# A minibinder against Stage V sporulation protein S, swap by swap

An arginine stands out on a loop of Stage V sporulation protein S, offering a positive charge beside a helix surfaced with small and nonpolar residues. This is the site facing our 64-residue minibinder. The structures and outcomes here are all computed, so every change in binding is a prediction rather than a measurement.

Target sequence: MAEIFKVSTKSRPNLVAGAIAGVLRESGLVRIQVIGAGALNQAIKAIAIARGFVAPSGINLICIPSFKDIMINGEERTAILLTVKDYSKVLV

Starting binder: SEADEEEDRLLKEVVEEAVKSGDLREGLRKAKRVVRKYTGPDVSSLQIRGIFFYMIRRYREENQ

Predicted complex (target, then binder):
Amino acid sequence: MAEIFKVSTKSRPNLVAGAIAGVLRESGLVRIQVIGAGALNQAIKAIAIARGFVAPSGINLICIPSFKDIMINGEERTAILLTVKDYSKVLV
Amino acid sequence: SEADEEEDRLLKEVVEEAVKSGDLREGLRKAKRVVRKYTGPDVSSLQIRGIFFYMIRRYREENQ
């Protein structure tokens, strides 16, 4: 099972996008955990950038958001899990 | 930001050195130190591996 990407408000969208592109080639799937609006913004930007990075290779990205409950310092927090997948075989 | 620019510079140096030497294992180790210093200690090894090998491929495409 692959580790989860943890993206924060300090994460750089271009670097996260590179990581997405790199991992998708190896595993076909990337999961990204975000907490809060600022982190979500960075993650969505990264996914948008990653589409441009992988499009020349014929890779079509999709993103499936879901909720995930996690524990931080003994407190339950709700994160958003973004599952990014390669659907390069999908026709328009 | 100045920290972002320094991180970019250091990562480019790590990637260039790794390609020229062929020692990708050492390159990945250096990339982990850079990313964890400038982005944060909680960045996963998988994420850093993705960054590193993506940049390796970009470097090879641009220079070979």
């Amino acid at each position: 099972m692959a580790e989860i990407f943890k993206v924060s408000t300090k994460s750089r969208p271009n670097l996260v996008a590179g990581a997405i592109a790199g991992v998708l080639r190896e595993s076909g799937l990337v999961r990204i955990q975000v907490i809060g609006a600022g982190a979500l913004n960075q993650a969505i930007k990264a996914i948008a950038i990653a589409r441009g990075f992988v499009a020349p290779s014929g890779i079509n990205l999709i993103c499936i958001p879901s909720f995930k409950d996690i524990m931080i310092n003994g407190e339950e927090r709700t994160a958003i899990l973004l599952t990014v997948k390669d659907y390069s075989k999908v026709l328009v | 930001s100045e920290a972002d620019e320094e991180e970019d510079r250091l990562l480019k140096e790590v990637v260039e050195e790794a390609v020229k030497s062929g020692d990708l294992r050492e390159g990945l180790r250096k990339a982990k130190r850079v990313v964890r210093k400038y982005t944060g200690p909680d960045v996963s090894s998988l994420q850093i591996r993705g960054i590193f090998f993506y940049m390796i491929r970009r470097y090879r495409e641009e220079n070979q």

That arginine is target R12. From the binder's first helix, D4, E7 and D8 form salt bridges with it, while L11 rests on target L15. From the third helix, L46 and Q47 meet target F5, I51 and Y54 lie along the target helix, R49 pairs with target E26, and R57 sits against target R25. Every swap is in the binder, and each trial is compared with the parent sequence, the best design up to that point.

## Trial 1: E7->A and Y54->R

With E7->A and Y54->R, the binder underperforms in silico. In the parent sequence, E7 pairs with target R12 and Y54 covers target G18, A21 and F53. The variant cannot be placed reliably. Losing a salt bridge could be responsible, as could putting a charge on a nonpolar patch.

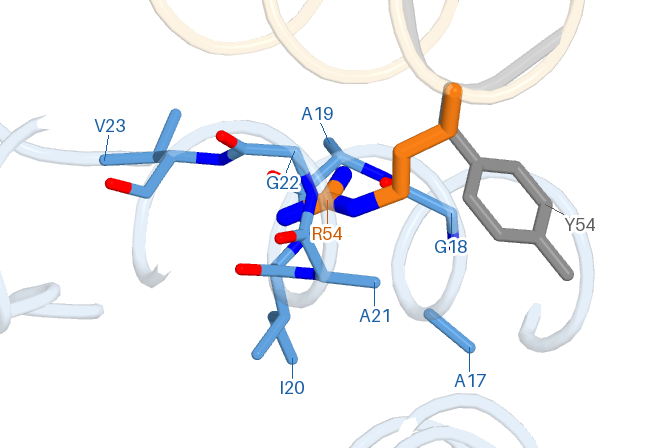
Y54->R, overlaid on the earlier design's pose, with the old side chain in gray, the new in orange and target residues A17 through V23 in blue. These views use one predicted model apiece and draw its polar contacts as dashes; only those that persist from model to model count as bonds in the text.

## Trial 2: Q47->L and Y54->L

Q47->L together with Y54->L underperforms in silico. Binder Q47 lies against target F5 beforehand, but no dependable complex emerges to show what the leucines do. Perhaps leucine covers the patch under position 54 less well than a ring, though the swaps cannot be separated.

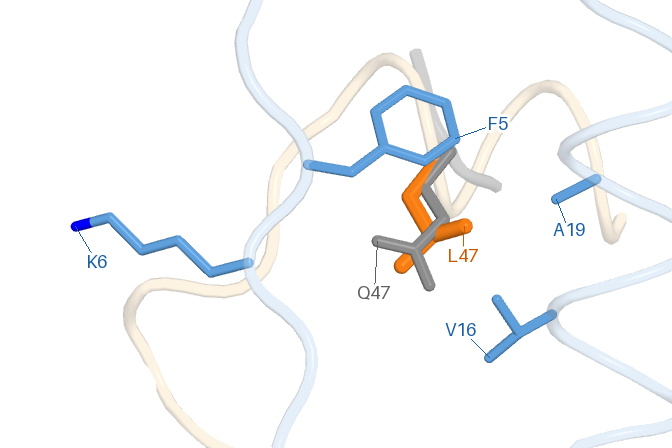
Q47->L with target F5, K6, V16 and A19.

## Trial 3: Y54->F

Y54->F outperforms the parent sequence by a wide margin in silico and is carried forward. Phenylalanine touches target G18, A21 and F53, just as tyrosine does. The chemical difference is only a hydroxyl, so the likely explanation is that this nonpolar patch welcomes the ring but poorly compensates a polar group for leaving water.

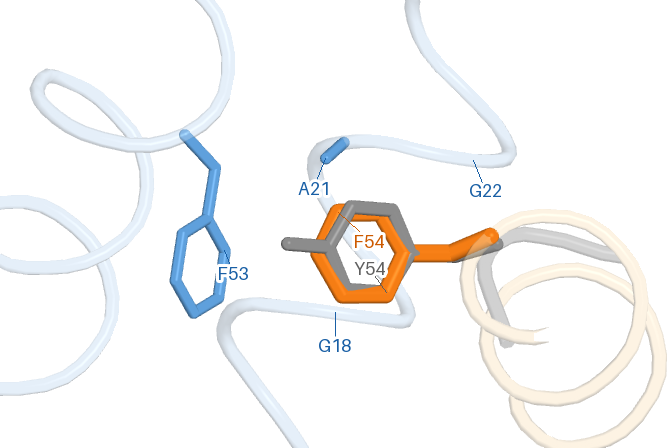
Y54->F with target G18, A21, G22 and F53.

## Trial 4: Q47->R

In silico, Q47->R underperforms. The arginine stays against target F5 and adds hydrogen bonds to target S11 and the K6 backbone, while binder L46 loses its backbone hydrogen bond to target E3. Accommodating a longer, charged side chain may cost more than the new bonds return.

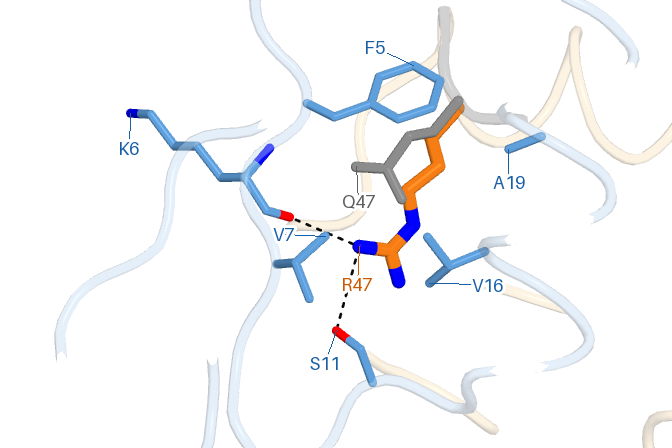
Q47->R among target F5, K6, V7 and S11.

## Trial 5: D4->N and Q47->V

The pair D4->N and Q47->V underperforms badly in silico. Binder D4 normally holds target R12 through a salt bridge, a backbone hydrogen bond and close packing, while Q47 meets target F5. The variant's placement is uncertain. Neutralizing D4 is one plausible cost, and putting a branched valine into a helix is another.

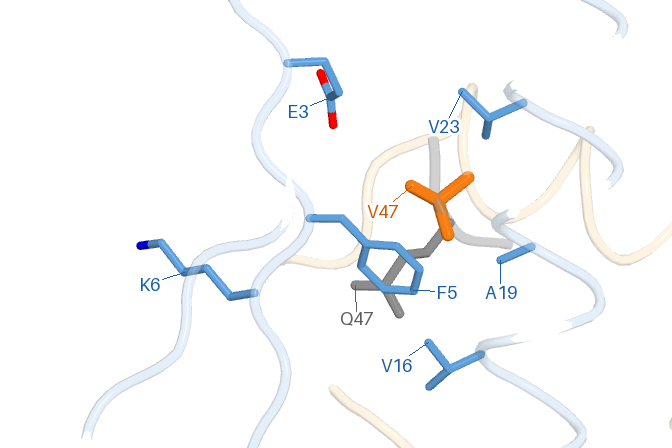
Q47->V with target E3, F5, K6, V16, A19 and V23.

## Trial 6: L11->F

The swap L11->F greatly underperforms in silico. Leucine fits against target L15, whereas phenylalanine yields no trustworthy arrangement of the complex. Since both are hydrophobic, the trouble is probably the size or shape of the ring.

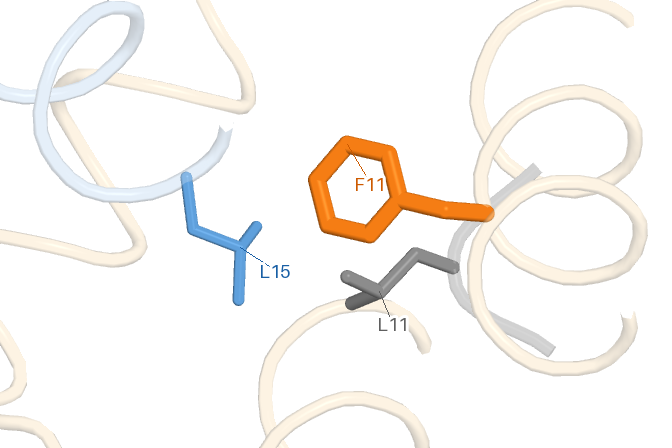
L11->F beside target L15.

## Trial 7: I51->M

I51->M outperforms in silico and joins the parent sequence. Both side chains lie on target L15 and A19, so the contacts alone do not explain the gain. Unlike isoleucine, methionine has no branch next to the backbone, which may suit the binder's helix better.

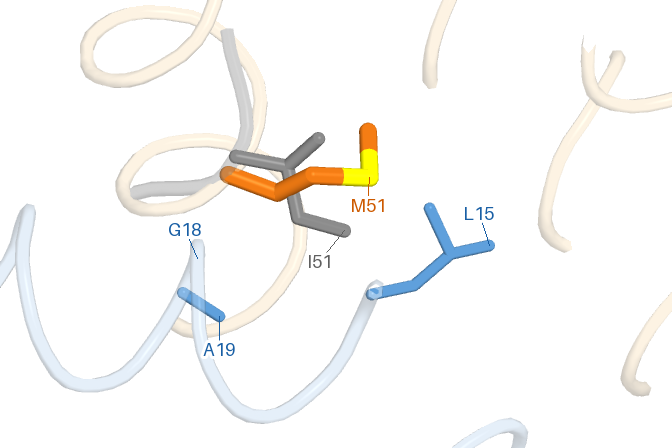
I51->M with target L15, G18 and A19.

## Trial 8: D8->E and Q47->Y

Combining D8->E with Q47->Y gives a variant that underperforms heavily in silico. The original residues meet target R12 and F5, respectively, and their replacements cannot be located with confidence. Glutamate keeps the charge but reaches farther, and tyrosine adds bulk, so either might upset the fit.

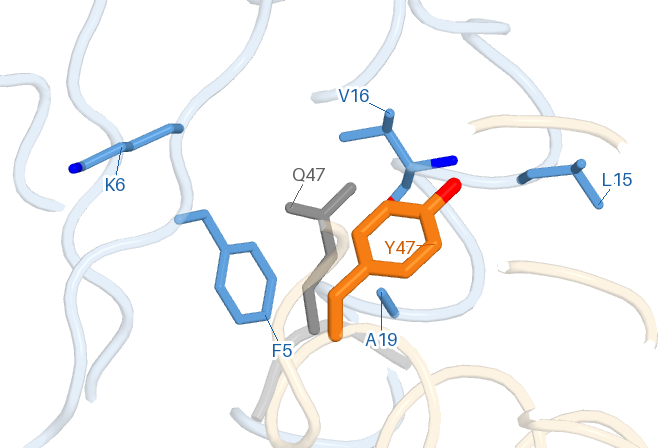
Q47->Y with target F5, K6, L15, V16 and A19.

## Trial 9: T39->S and F53->M

Together, binder swaps T39->S and F53->M outperform in silico, and both are kept. In a binder loop, T39 grazes target K10 and S11, while S39 grazes L15. On the third helix, binder F53 has no consistent partner, and M53 only brushes target E26. Binder M51 also loses touch with target L15. These contacts offer no clear reason for the improvement.

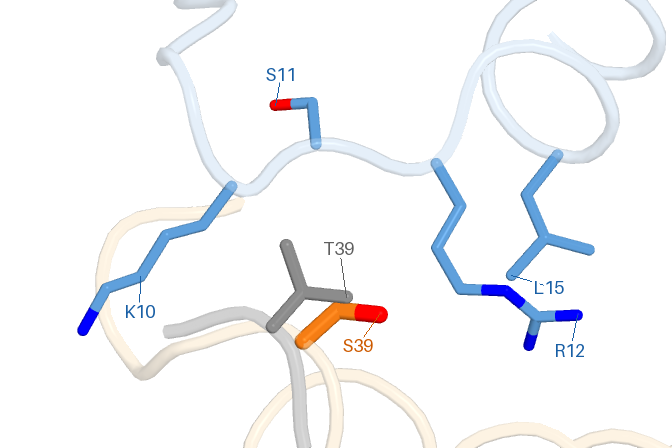
T39->S near target K10, S11, R12 and L15.

## Trial 10: S44->L and M51->L

The variant carrying S44->L and M51->L outperforms in silico and becomes the parent sequence. Loop residue S44 only skims target E3 and I4, but L44 settles against target K6, whose long carbon chain can partner a leucine. Where M51 meets just target A19, L51 spans L15, G18 and A19.

Elsewhere, binder E7 gains contact with target L15 and Q47 gains a hydrogen bond to the target K6 backbone, although L46 gives up its backbone bond to target E3. Fuller nonpolar packing probably helps, but neither leucine can take the credit alone.

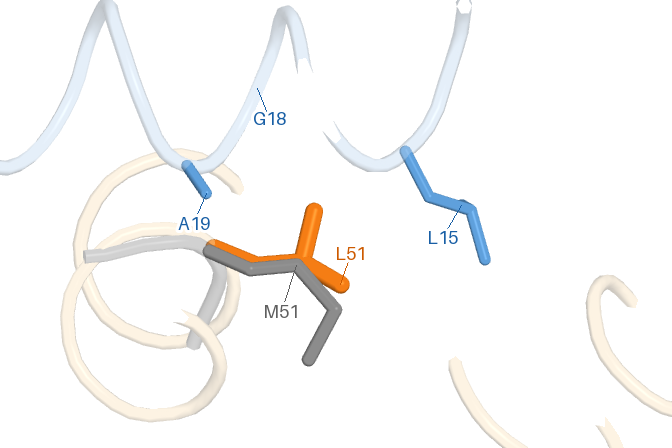
M51->L with target L15, G18 and A19.

## Trial 11: Q47->Y

On its own, Q47->Y underperforms by a large margin in silico. Tyrosine keeps target F5 and reaches V16 and A19, but forfeits the hydrogen bond to the K6 backbone. Binder L44 and E7 also lose their packing against target K6 and L15, respectively. The ring seems to win local contact at the expense of the wider fit.

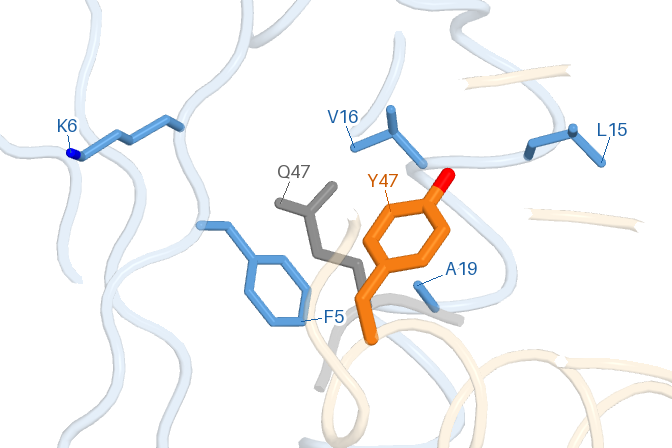
Q47->Y among target F5, K6, L15, V16 and A19.

## Trial 12: Q47->D and G50->Q

In silico, Q47->D with G50->Q underperforms severely. No reliable pose results, leaving only the parent sequence's contacts to reason from. Aspartate may be too short, or too charged, to replace Q47 at the target K6 backbone. Binder G50 lightly touches target G18, A19, G22 and V23, where a glutamine may lack room.

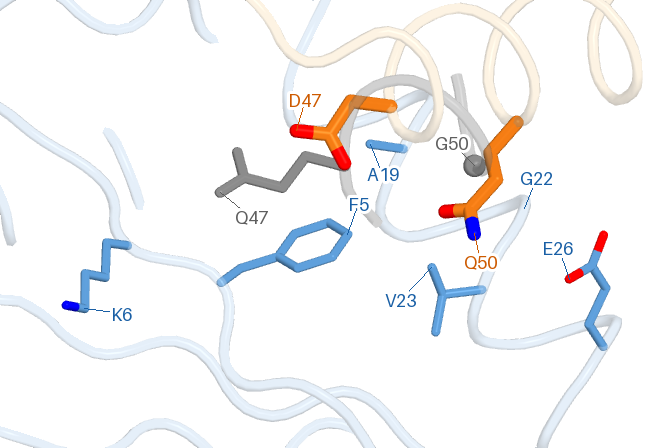
Q47->D and G50->Q with target F5, K6, A19, G22, V23 and E26.

## Trial 13: D8->S

D8->S underperforms sharply in silico. Aspartate forms a salt bridge with target R12, while serine finds no lasting contact. Binder D4 and E7 are still present, which suggests that the neighboring acids cannot cover for this one.

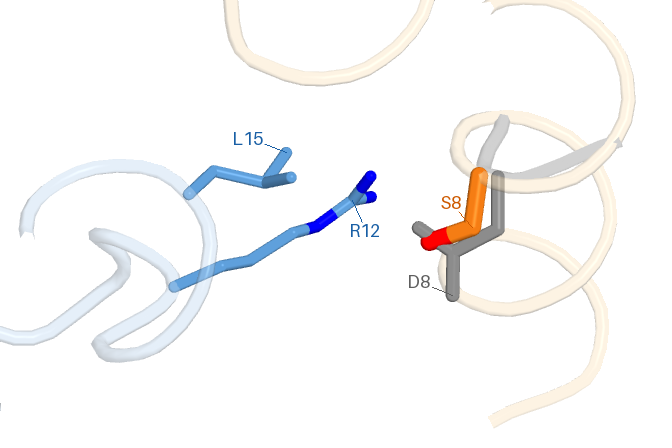
D8->S near target R12 and L15.

## Trial 14: D4->K and S39->D

Making both D4->K and S39->D leaves the binder underperforming in silico. K4 still leans on target R12 but lacks the salt bridge and backbone hydrogen bond, and binder E7 slips off target L15. Position 39 remains at the fringe of target R12 and L15. Charge reversal beside the arginine is the natural suspect, though it is not tested alone.

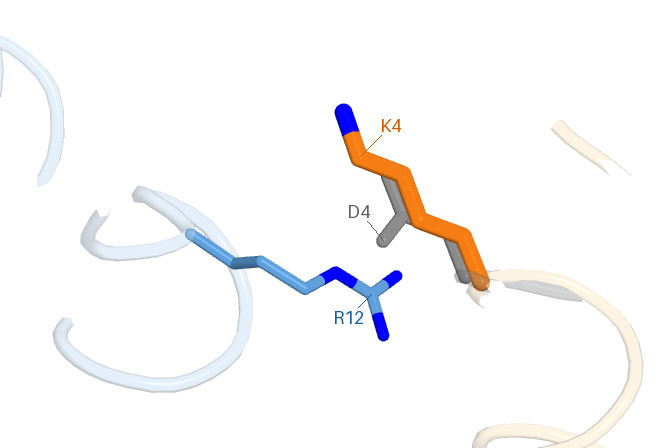
D4->K beside target R12.

## Trial 15: D8->Q

With D8->Q, the design greatly underperforms in silico. The salt bridge to target R12 gives way to a glancing contact with target N14. Since both a short and a longer neutral residue fall short here, polarity without negative charge appears insufficient.

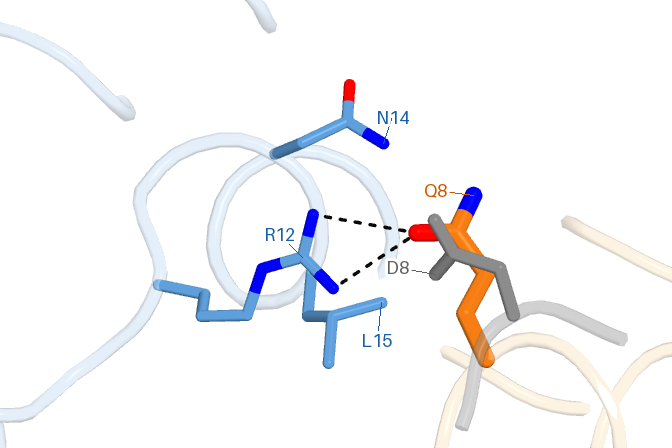
D8->Q with target R12, N14 and L15.

## Trial 16: D42->E and Q47->R

D42->E plus Q47->R underperforms by a wide margin in silico. Binder loop residue D42 has no regular target partner, whereas Q47 engages target F5 and the K6 backbone. The variant's pose is too uncertain to interpret. Arginine at 47 is already unfavorable in trial 4, but E42 may contribute too.

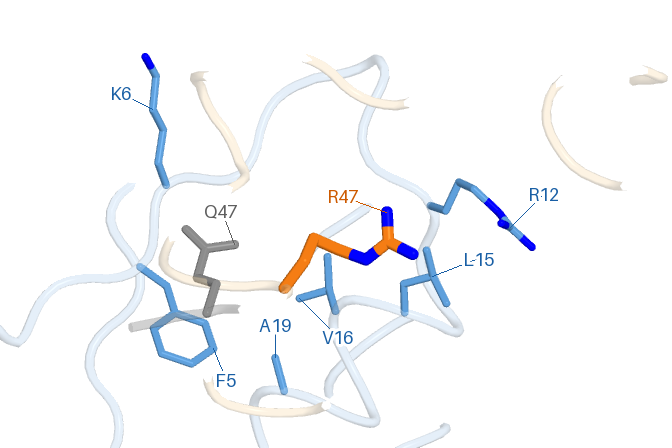
Q47->R, overlaid on the earlier design's pose, with target F5, K6, R12, L15, V16 and A19.

## Trial 17: D8->R and D42->E

A binder bearing D8->R and D42->E underperforms heavily in silico. R8 loses the pairing with target R12 and merely brushes target N14 and L15, while position 42 makes no persistent contact either way. The result fits a need for negative charge at 8, without excluding a cost from E42.

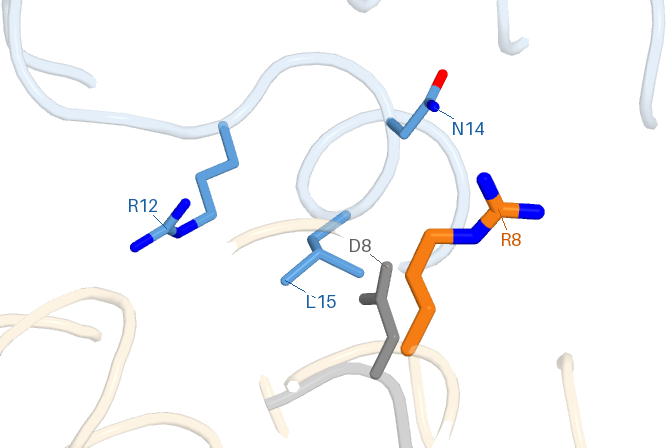
D8->R with target R12, N14 and L15.

## Trial 18: Q47->L

Taken alone, Q47->L underperforms badly in silico. Leucine contacts target F5 and A19, but its side chain cannot hydrogen bond to the K6 backbone. Binder L44 also loses target K6, and L46 loses target V23. As with tyrosine, added hydrophobic contact appears a poor trade for glutamine's fit.

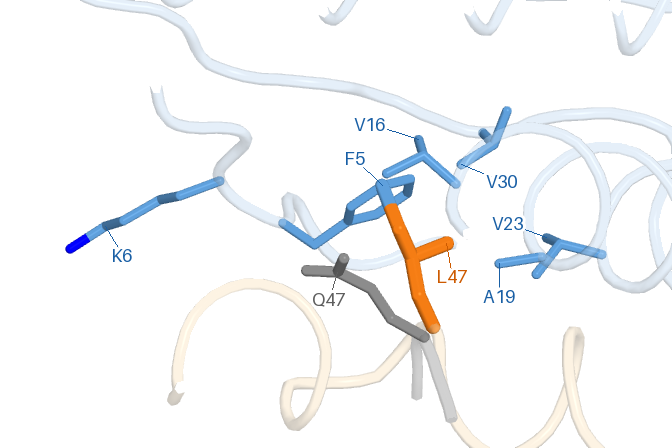
Q47->L with target F5, K6, V16, A19, V23 and V30.

## Trial 19: Q47->W

In silico, Q47->W underperforms severely. Glutamine's contacts with target F5 and the K6 backbone are replaced by a complex too uncertain to read. Tryptophan is plausibly too bulky for this space.

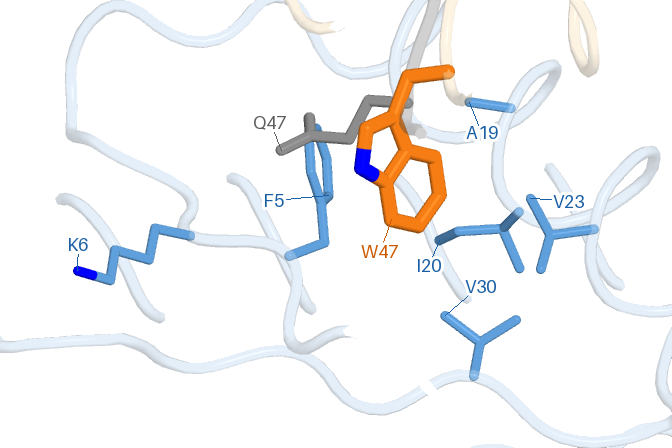
Q47->W with target F5, K6, A19, I20, V23 and V30.

## The best design

The best design overall is the one from trial 10, which far outperforms the starting binder in silico and has a confidently predicted interface. Relative to the start, it carries T39->S, S44->L, I51->L, F53->M and Y54->F.

Final binder: SEADEEEDRLLKEVVEEAVKSGDLREGLRKAKRVVRKYSGPDVLSLQIRGLFMFMIRRYREENQ

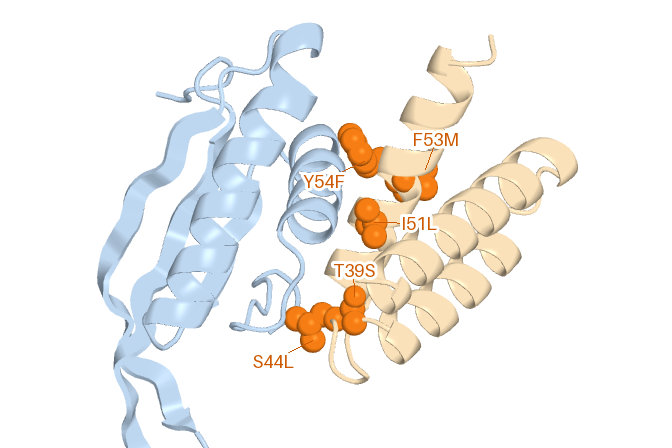
The whole final complex, with the target in pale blue, the binder in pale orange and side chains that differ from the start as orange spheres.

## What this target wants from a binder

The predictions favor acidic residues around target R12, supplied by binder D4, E7 and D8. The evidence is firmest for D8, where neutral replacements alone cause large losses in predicted binding. D4 and E7 are changed only alongside other swaps. Nearby, target L15 is better served by leucine than phenylalanine at binder position 11.

Along the target helix, the models favor well-fitted nonpolar side chains. Phenylalanine at binder 54, over target G18, A21 and F53, gives the clearest gain. At binder 51, methionine improves on isoleucine, and leucine does better still when accompanied by L44 against target K6. Binder L46 against target E3, F5 and V23, R49 paired with target E26, and R57 beside the like-charged target R25 complete the modelled interface, though none is varied.

At binder 47, the predictions favor glutamine, which lies against target F5 while hydrogen bonding to the K6 backbone. They argue against arginine, leucine or large rings there, against removing the acids facing target R12, and against a hydroxyl on the ring at 54. More tentatively, they favor keeping binder 50 small where it approaches the target helix.